Design review of a nanobody against PtkA

The target was the tyrosine-protein kinase PtkA from Mycobacteriales, possibly a single domain of it. The site comprised its C-terminal helix and the neighbouring strands and loops.

Target sequence: MTDTLVIFDLDGTLTDSAEGIVASFRHALDAVGAPVPDGDLVSMIVGPPMPHTLSRLGLGDRVDEAIAAYRADYTTRGWAMNRVFDGIPELLDDLRTAGVRLAVATSKAEPTAQRILEHFELHEHFEVIAGASPDGTRARKADVVARALELLGDVPERVLMIGDRAHDVEGAAEHGIDTVVVGWGYGREDFAGPDAARPAAHVATVDDLREVLGV

Starting nanobody: QVQLQESGGGLVQAGDSLRLSCTTSGSTSSIKEVGWFRQAPGEEREFGASITRSGIEIYADSVKGRFTISRDNAKNTVYLQMNSLKAEDTAVYYCAADPEFRFFNLREFEYWGQGTQVTVSS

In silico complex, binder last:
């Protein structure tokens, strides 16, 4: 294994971030006087780019204000309502020791992703941290993966995506990249049914992921 | 030394199912992954599916949703259940085993069986 890259999603894969995202989402809707949707907010809002999610709520003229309110709250309060999943720091260290190159590809805004990874002291494991652009022009997972590969420049022969949602599988597949889906994230319902995206593997725990990655 | 013996190949009609078996013997306690590969005439050998010692299943895009890999540890046997078979599934199917996990380089398994022919007629 002399030339391998593993690309990680952030929310639901490296970090357990749902509490902060939901808190800032509720703040944004309150700021524009909109009701919070019924149902499972985590599965609805954690993973996709937040501007896209807010644009779909029928807010009319208030969409830009809601986006701004979300970002203001998330960058001051919600970003810190976050934690690293158990076993992740050790996994990343062991992958680096084995000579595996590491990158992040996340639908979260790139500056915020950088800040989160620095806060948890994980940033130095990754050659590249690629995220959504603040202006919204790079928002799809496939576009973020493309940015990660561009920033690397010298892409290894073998590349693997690790993520928790269907869009991780779909976005990586646009680049011919296989995905291992983790069961500890937010995408359990994404993979039910006959038309669901099919990853190369599903793993339930970090120990199972270690087994698939050979560490 | 590890020995692998495939069985279950044969001639079937398109749309049929077939189950291949791979029995491992010898120094099997060191084996961490068993997989199935196939080779059609004139083509390179291609990964199909593998299963780790703990039961994690890995599938190539070409077989996802139609093939299922499983194992019976009491019998040292790994199965490939092939459903909805198509003419393009015609190939020699090889069982392979390895003492390490090979997810990123599935073509370099250490131990190989002799292969079993699967022929799917229309």
């Amino acid at each position: 294994m002399t030339d391998t890259l593993v690309i990680f999603d952030l929310d639901g894969t490296l970090t357990d971030s749902a509490e902060g995202i939901v808190a800032s989402f509720r703040h944004a809707l309150d700021a524009v006087g909109a009701p919070v949707p019924d149902g499972d907010l985590v599965s609805m809002i954690v993973g996709p780019p937040m501007p896209h999610t807010l644009s779909r709520l029928g807010l009319g003229d208030r969409v830009d204000e809601a986006i701004a309110a979300y970002r203001a709250d998330y960058t001051t309060r919600g970003w810190a309502m976050n934690r690293v999943f158990d076993g992740i720091p050790e996994l990343l260290d062991d992958l680096r020791t084995a000579g595996v190159r590491l990158a992040v590809a996340t639908s979260k805004a790139e500056p915020t992703a950088q800040r989160i990874l620095e806060h948890f002291e994980l940033h130095e494991h990754f050659e590249v941290i690629a995220g959504a652009s603040p202006d919204g022009t790079r928002a799809r997972k496939a576009d973020v993966v493309a940015r990660a590969l561009e920033l690397l420049g010298d892409v290894p022969e073998r590349v693997l995506m690790i993520g928790d949602r269907a869009h991780d599988v779909e976005g990586a597949a646009e680049h011919g990249i296989d995905t291992v889906v983790v069961g500890w994230g937010y995408g359990r319902e994404d993979f039910a049914g006959p038309d669901a995206a099919r990853p190369a593997a599903h793993v339930a725990t970090v120990d199972d992921l270690r087994e698939v990655l050979g560490v | 030394q590890v020995q692998l013996q495939e069985s279950g190949g044969g001639l079937v009609q398109a749309g049929d199912s077939l189950r291949l078996s791979c029995t491992t013997s010898g120094s099997t306690s060191s084996i961490k992954e068993v997989g199935w590969f196939r080779q059609a005439p004139g083509e390179e050998r291609e990964f199909g599916a593998s299963i780790t010692r703990s039961g994690i299943e890995i599938y190539a895009d070409s077989v996802k949703g139609r093939f299922t890999i499983s194992r019976d540890n009491a019998k040292n046997t790994v199965y490939l259940q092939m459903n909805s078979l198509k003419a393009e599934d015609t190939a020699v199917y090889y069982c392979a085993a390895d003492p390490e996990f090979r997810f990123f380089n599935l073509r370099e398994f250490e131990y190989w069986g002799q292969g079993t022919q699967v022929t799917v007629s229309s």

Residues are numbered sequentially along each chain, without an antibody scheme. At the start, the binder's CDR2 lay against the target's helix at Asp208, Glu211 and Val212, while CDR3 reached across to the strands bearing Thr4, Leu160 and Val180. All structures and effects on binding described here were computed, and none was measured. Each mutant was compared with the parent, meaning the best design at that point, and only improvements were carried forward.

1. Tyr59Arg changed a CDR2 residue whose backbone hydrogen-bonded to that of target Ala200. Predicted affinity was lower. Arginine kept the same bond, so the contacts did not explain the loss.

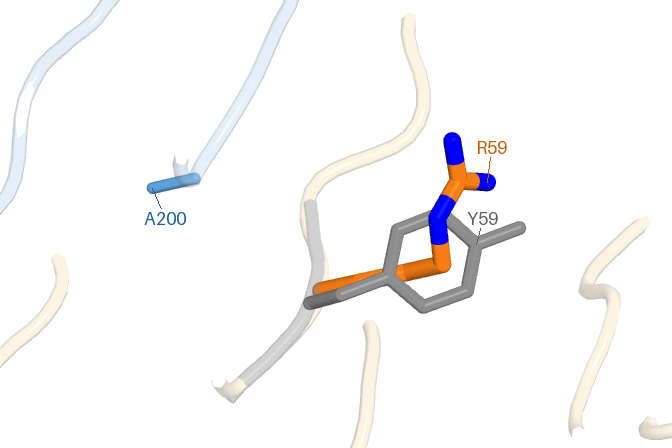
Tyr59Arg beside target Ala200, with the old side chain gray, the new one orange and the target blue. Here and below, any dashes link polar atoms that lie close in one sampled model; a bond that most other predictions lack is treated as absent in the text.

2. Tyr59Phe removed the hydroxyl from the same residue opposite target Ala200. The mutant was predicted to bind about as well as the parent. The backbone bond persisted, and the hydroxyl appeared to contribute little.

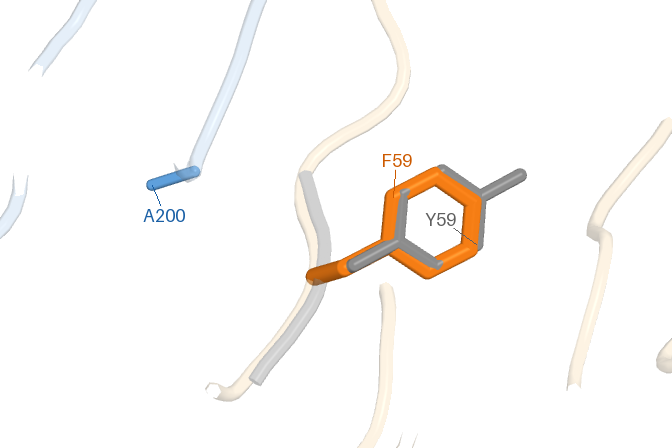
Tyr59Phe beside target Ala200.

3. Phe101Arg replaced a CDR3 ring that rested on target Glu211 and Gly214. By the model, this mutant was far less likely to bind. It could not be placed reliably on the target, which suggested that a nearby glutamate was not enough to make arginine a substitute for nonpolar packing.

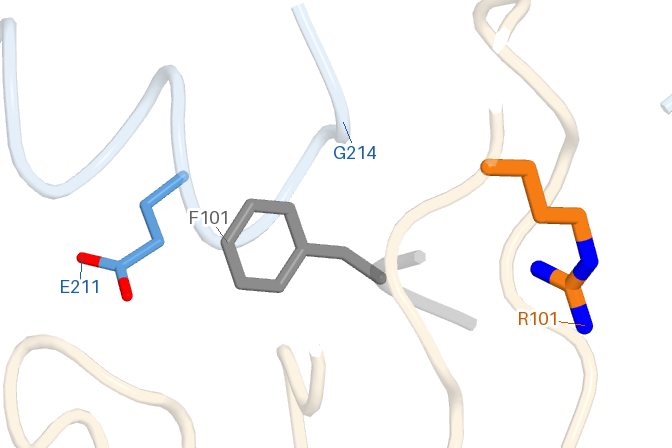
Phe101Arg laid onto the parent's pose, with target Glu211 and Gly214.

4. Ser54Arg altered a CDR2 serine that hydrogen-bonded to target Glu211. The modelled interaction got stronger, and this mutant became the parent. Arginine retained a backbone hydrogen bond to Glu211, lay against that residue and formed a salt bridge with target Asp208. Its length and positive charge probably suited this acidic face of the helix.

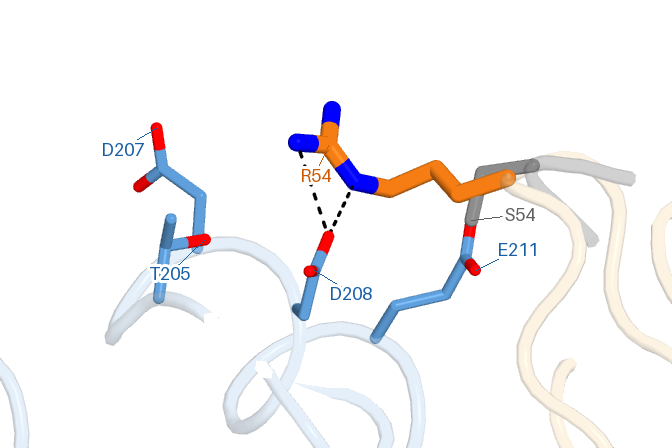
Ser54Arg with target Thr205, Asp207, Asp208 and Glu211.

5. Phe103Trp enlarged a CDR3 residue that contacted target Leu160, Val180 and Val212 and made a backbone hydrogen bond to Arg158. Predicted affinity hardly moved. Tryptophan added contacts with target Asp178 and Ala200 but lost the hydrogen bond, changes that may have offset each other.

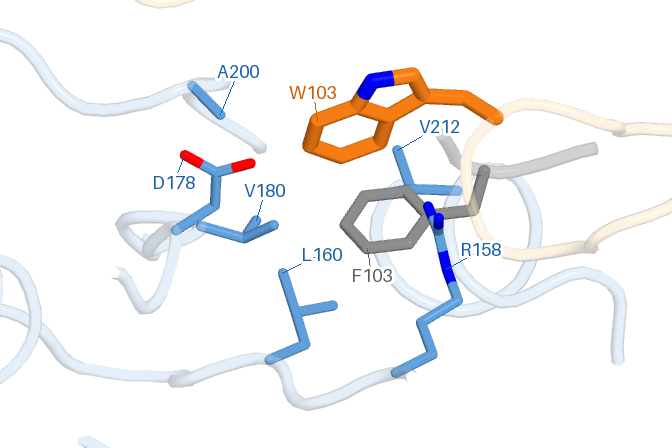
Phe103Trp among target Arg158, Leu160, Asp178, Val180, Ala200 and Val212.

6. Ile56Lys put a charge on a CDR2 residue nestled against target Val203, Asp208 and Val212. The mutant was predicted to bind far worse, and no dependable pose emerged. The cost of burying a charge beside the valines plausibly outweighed any attraction to the aspartate.

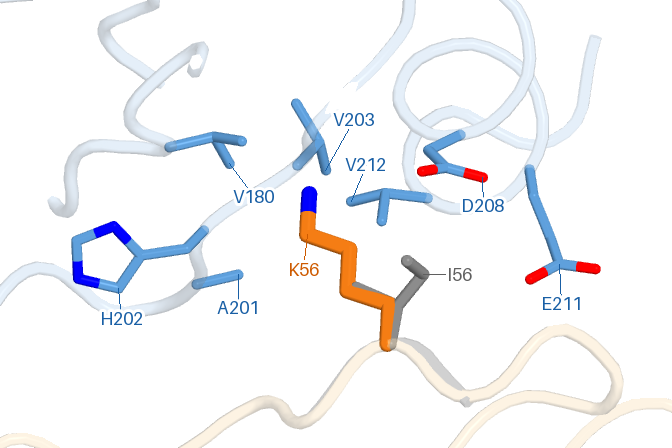
Ile56Lys laid onto the parent's pose, near target Val203, Asp208, Glu211 and Val212.

7. Glu57Val changed a CDR2 residue that only grazed target Ala200, Ala201 and His202. The mutation was expected to reduce affinity. Valine still brushed the alanines, but binder Phe103 lost its contact with target Val180, so the effect may have been indirect.

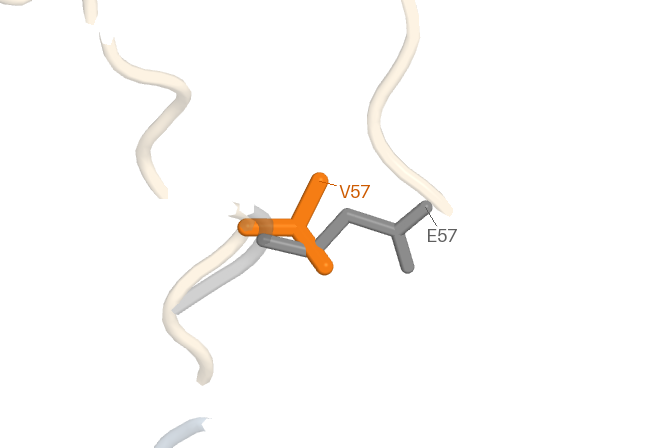
Glu57Val, with no target residue close enough to be drawn.

8. Arg54Gly removed the side chain that paired with target Asp208 and leaned on Glu211. The modelled interaction got weaker. Glycine made only glancing contact with Glu211, consistent with arginine's salt bridge and packing having been useful.

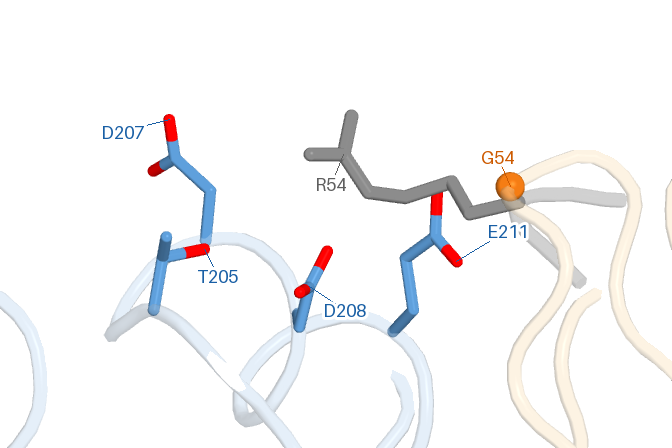
Arg54Gly with target Thr205, Asp207, Asp208 and Glu211.

9. Phe101Asp exchanged the ring lying on target Glu211 and Gly214 for a short acid. Predicted affinity fell. Aspartate still touched Glu211, probably at the price of repulsion between the negative charges, and binder Phe103 lost contact with target Val180.

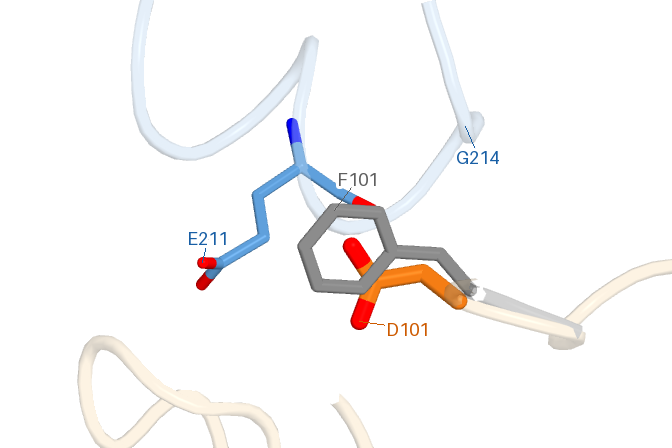
Phe101Asp beside target Glu211 and Gly214.

10. Phe104Leu changed a CDR3 ring that, in the current parent, rested only on target Leu160. The mutant was predicted to bind better and became the parent. Leucine contacted target Thr4 and Leu213 as well as Leu160, suggesting that a smaller, branched side chain fitted more readily between the strands and the helix.

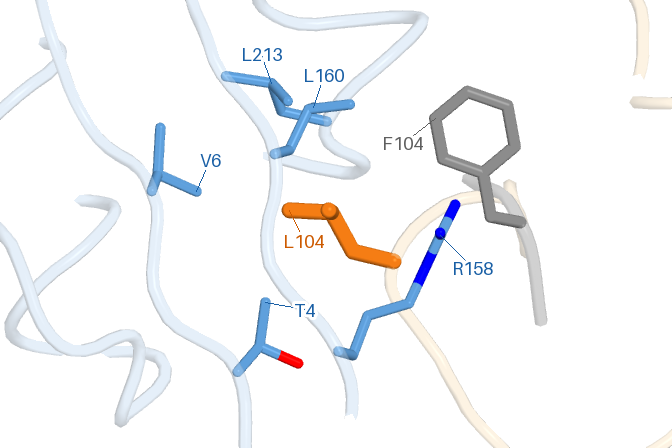
Phe104Leu, with the old binder laid onto the new pose, among target Thr4, Val6, Arg158, Leu160 and Leu213.

11. Ile58Tyr placed an aromatic ring where a CDR2 isoleucine touched target Val212. The model made binding much less likely and gave no trustworthy pose. There may have been too little room for tyrosine against the helix.

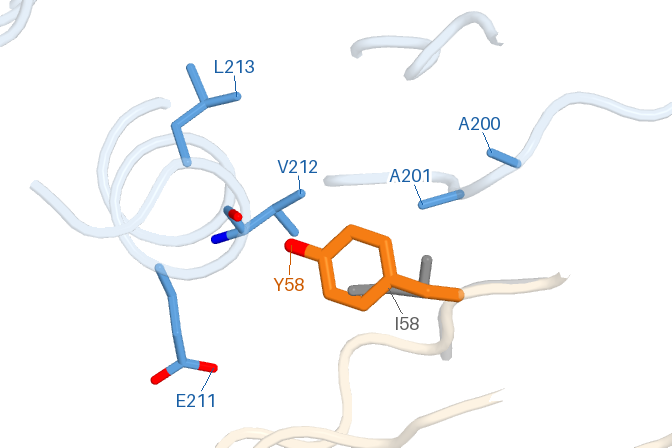
Ile58Tyr laid onto the parent's pose, near target Ala200, Ala201, Glu211, Val212 and Leu213.

12. Arg54Ser restored the original serine in place of the arginine engaging target Asp208 and Glu211. Predicted affinity was far lower. Serine hydrogen-bonded to Glu211 but lacked the salt bridge and packing, a likely cause. The contacts did not explain why this loss, in a parent carrying Leu104, exceeded the earlier one with glycine.

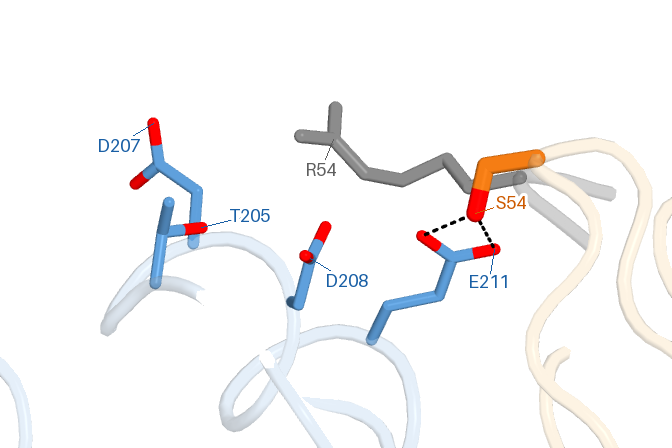
Arg54Ser with target Thr205, Asp207, Asp208 and Glu211.

13. Ile56Gly removed a side chain that sat against target Val203, Asp208, Glu211 and Val212. The modelled interaction got much weaker, and the binder's placement became uncertain. Together with the lysine mutant, this pointed to a need for nonpolar bulk, although glycine may also have loosened the loop.

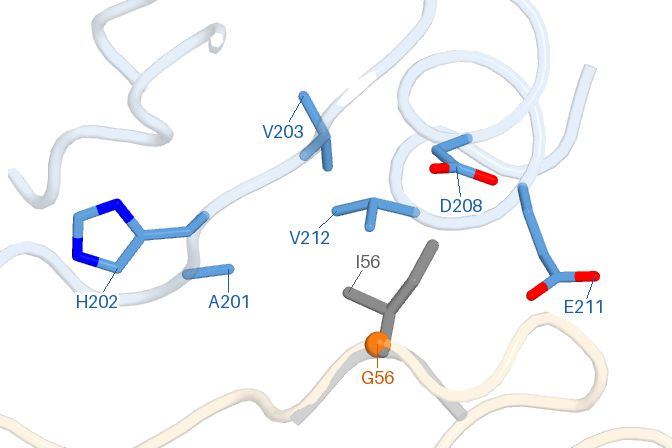
Ile56Gly laid onto the parent's pose, near target Val203, Asp208, Glu211 and Val212.

14. Phe101Val substituted a small, branched side chain for the ring on target Glu211 and Gly214. The mutation was expected to enhance affinity and was kept. Valine touched target Glu211 and Val212. Elsewhere, binder Arg53 gained a backbone hydrogen bond to target Glu211, binder Arg54 reached target Asp207, and binder Leu104 reached target Val100. A compact, uncharged residue may have let both loops settle closer.

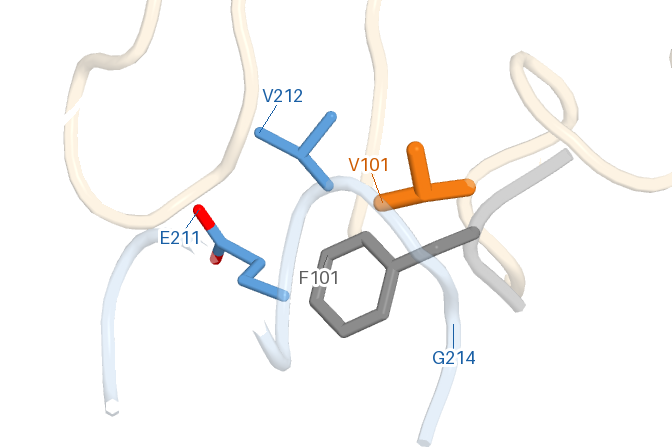
Phe101Val beside target Glu211, Val212 and Gly214.

15. Phe103Asp introduced an acid where the ring contacted target Leu160, Val180, Ala200 and Val212, alongside a backbone hydrogen bond to Arg158. Predicted affinity dropped sharply. Aspartate held no lasting contact, binder Arg53 lost its bond to target Glu211, and binder Leu104 left target Thr4 and Val6. This nonpolar patch apparently accepted either aromatic ring but not a small, charged group.

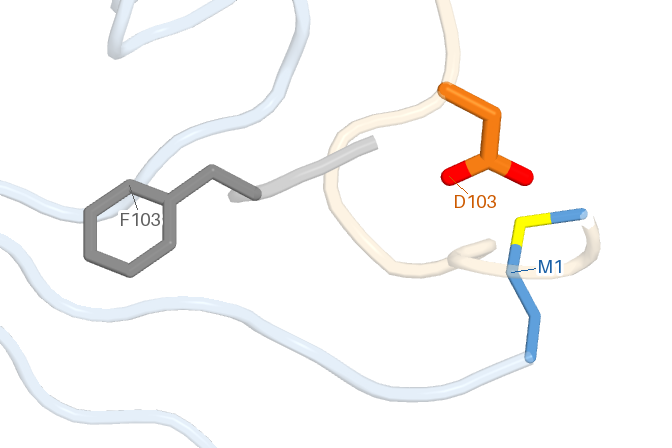
Phe103Asp, with the old binder laid onto the new pose, near target Met1.

16. Asn105Gln lengthened a CDR3 residue that skimmed target Met1, Thr2 and Thr4. The modelled interaction was essentially unchanged. Glutamine found no consistent partner, and binder Arg53 lost its bond to target Glu211, suggesting that neither that bond nor the asparagine was critical.

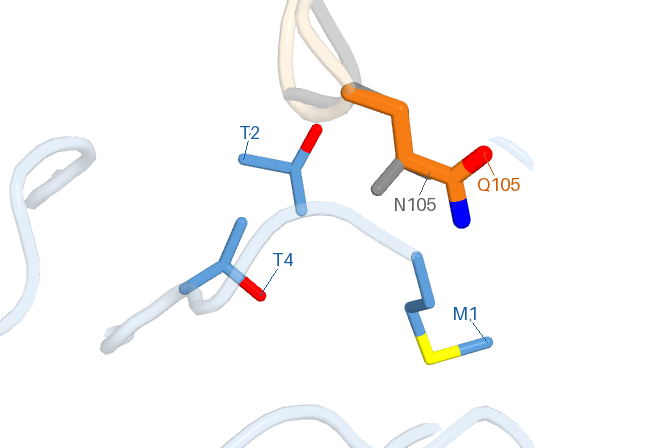
Asn105Gln near target Met1, Thr2 and Thr4.

17. Leu104Glu put a charge on the residue lodged among target Thr4, Val6, Val100, Leu160 and Leu213. The mutant was predicted to bind much worse. Glutamate lost those contacts and lay near target Asp178, probably adding repulsion to the loss of packing. Binder Arg102 gained a backbone hydrogen bond to target Arg158, but binder Arg53 lost its bond to target Glu211 and binder Leu106 came away from Arg158.

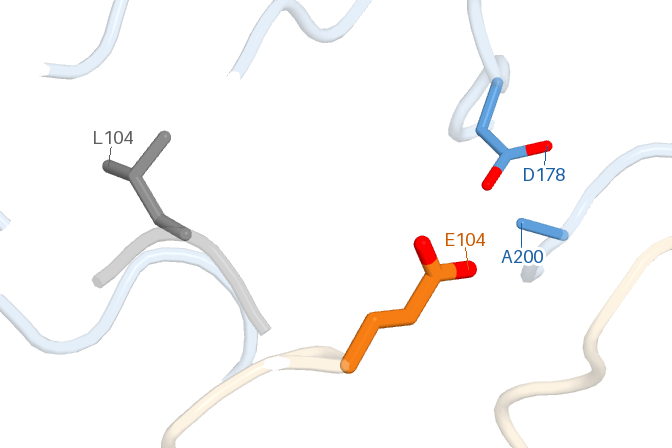
Leu104Glu, with the old binder laid onto the new pose, near target Asp178 and Ala200.

18. Leu106Val shortened a CDR3 side chain lying against target Arg158. Predicted affinity stayed about level, so leucine remained. Valine made the same contact, which apparently did not require the longer side chain.

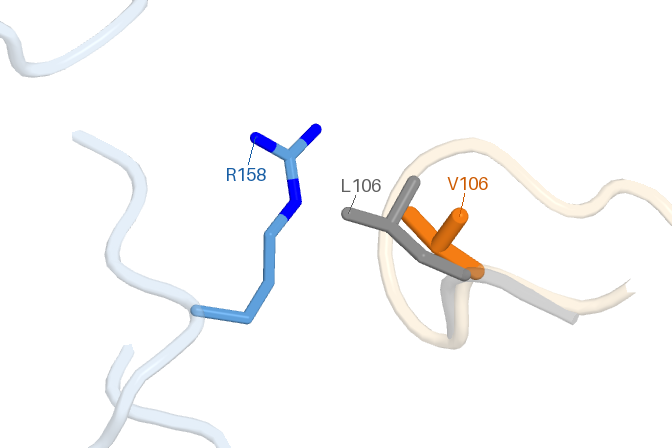
Leu106Val beside target Arg158.

The best design overall was Ser54Arg + Phe101Val + Phe104Leu. It was predicted to bind far better than the starting nanobody, and its interface was modelled with confidence.

Final nanobody: QVQLQESGGGLVQAGDSLRLSCTTSGSTSSIKEVGWFRQAPGEEREFGASITRRGIEIYADSVKGRFTISRDNAKNTVYLQMNSLKAEDTAVYYCAADPEVRFLNLREFEYWGQGTQVTVSS

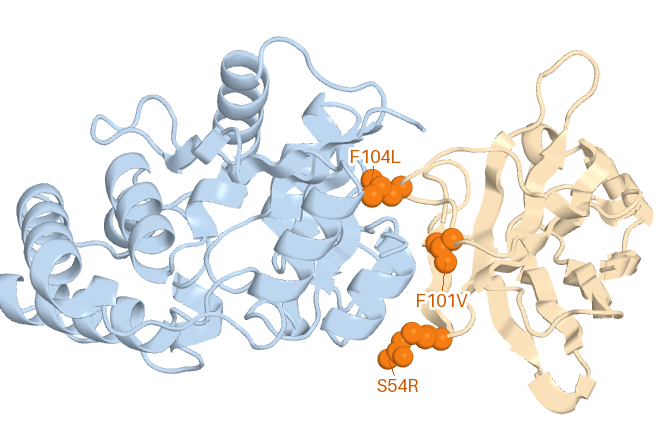
The final complex, with the target pale blue, the binder pale orange and the side chains that differ from the start as orange spheres.

The predictions favored a binder that combined nonpolar packing with a well-placed positive charge. In CDR2, that meant arginine at 54 to reach target Asp208 and Glu211, and isoleucine at 56 and 58 against target Val212. In CDR3, it meant a compact nonpolar residue such as valine at 101, an aromatic ring at 103 over target Leu160, Val180 and Val212, and leucine at 104 near target Thr4, Leu160 and Leu213. Binder position 59 paired with the target's backbone and accepted tyrosine or phenylalanine, while 105 and 106 tolerated the conservative changes tried.

The predictions argued against lysine or glycine at binder position 56, tyrosine at 58, either charge at 101, acids at 103 or 104, and shortening Arg54. Valine at 57 and arginine at 59 were also disfavored. Although the target's helix was acidic, added positive charge raised predicted affinity only at 54, where it formed a salt bridge without displacing a nonpolar side chain.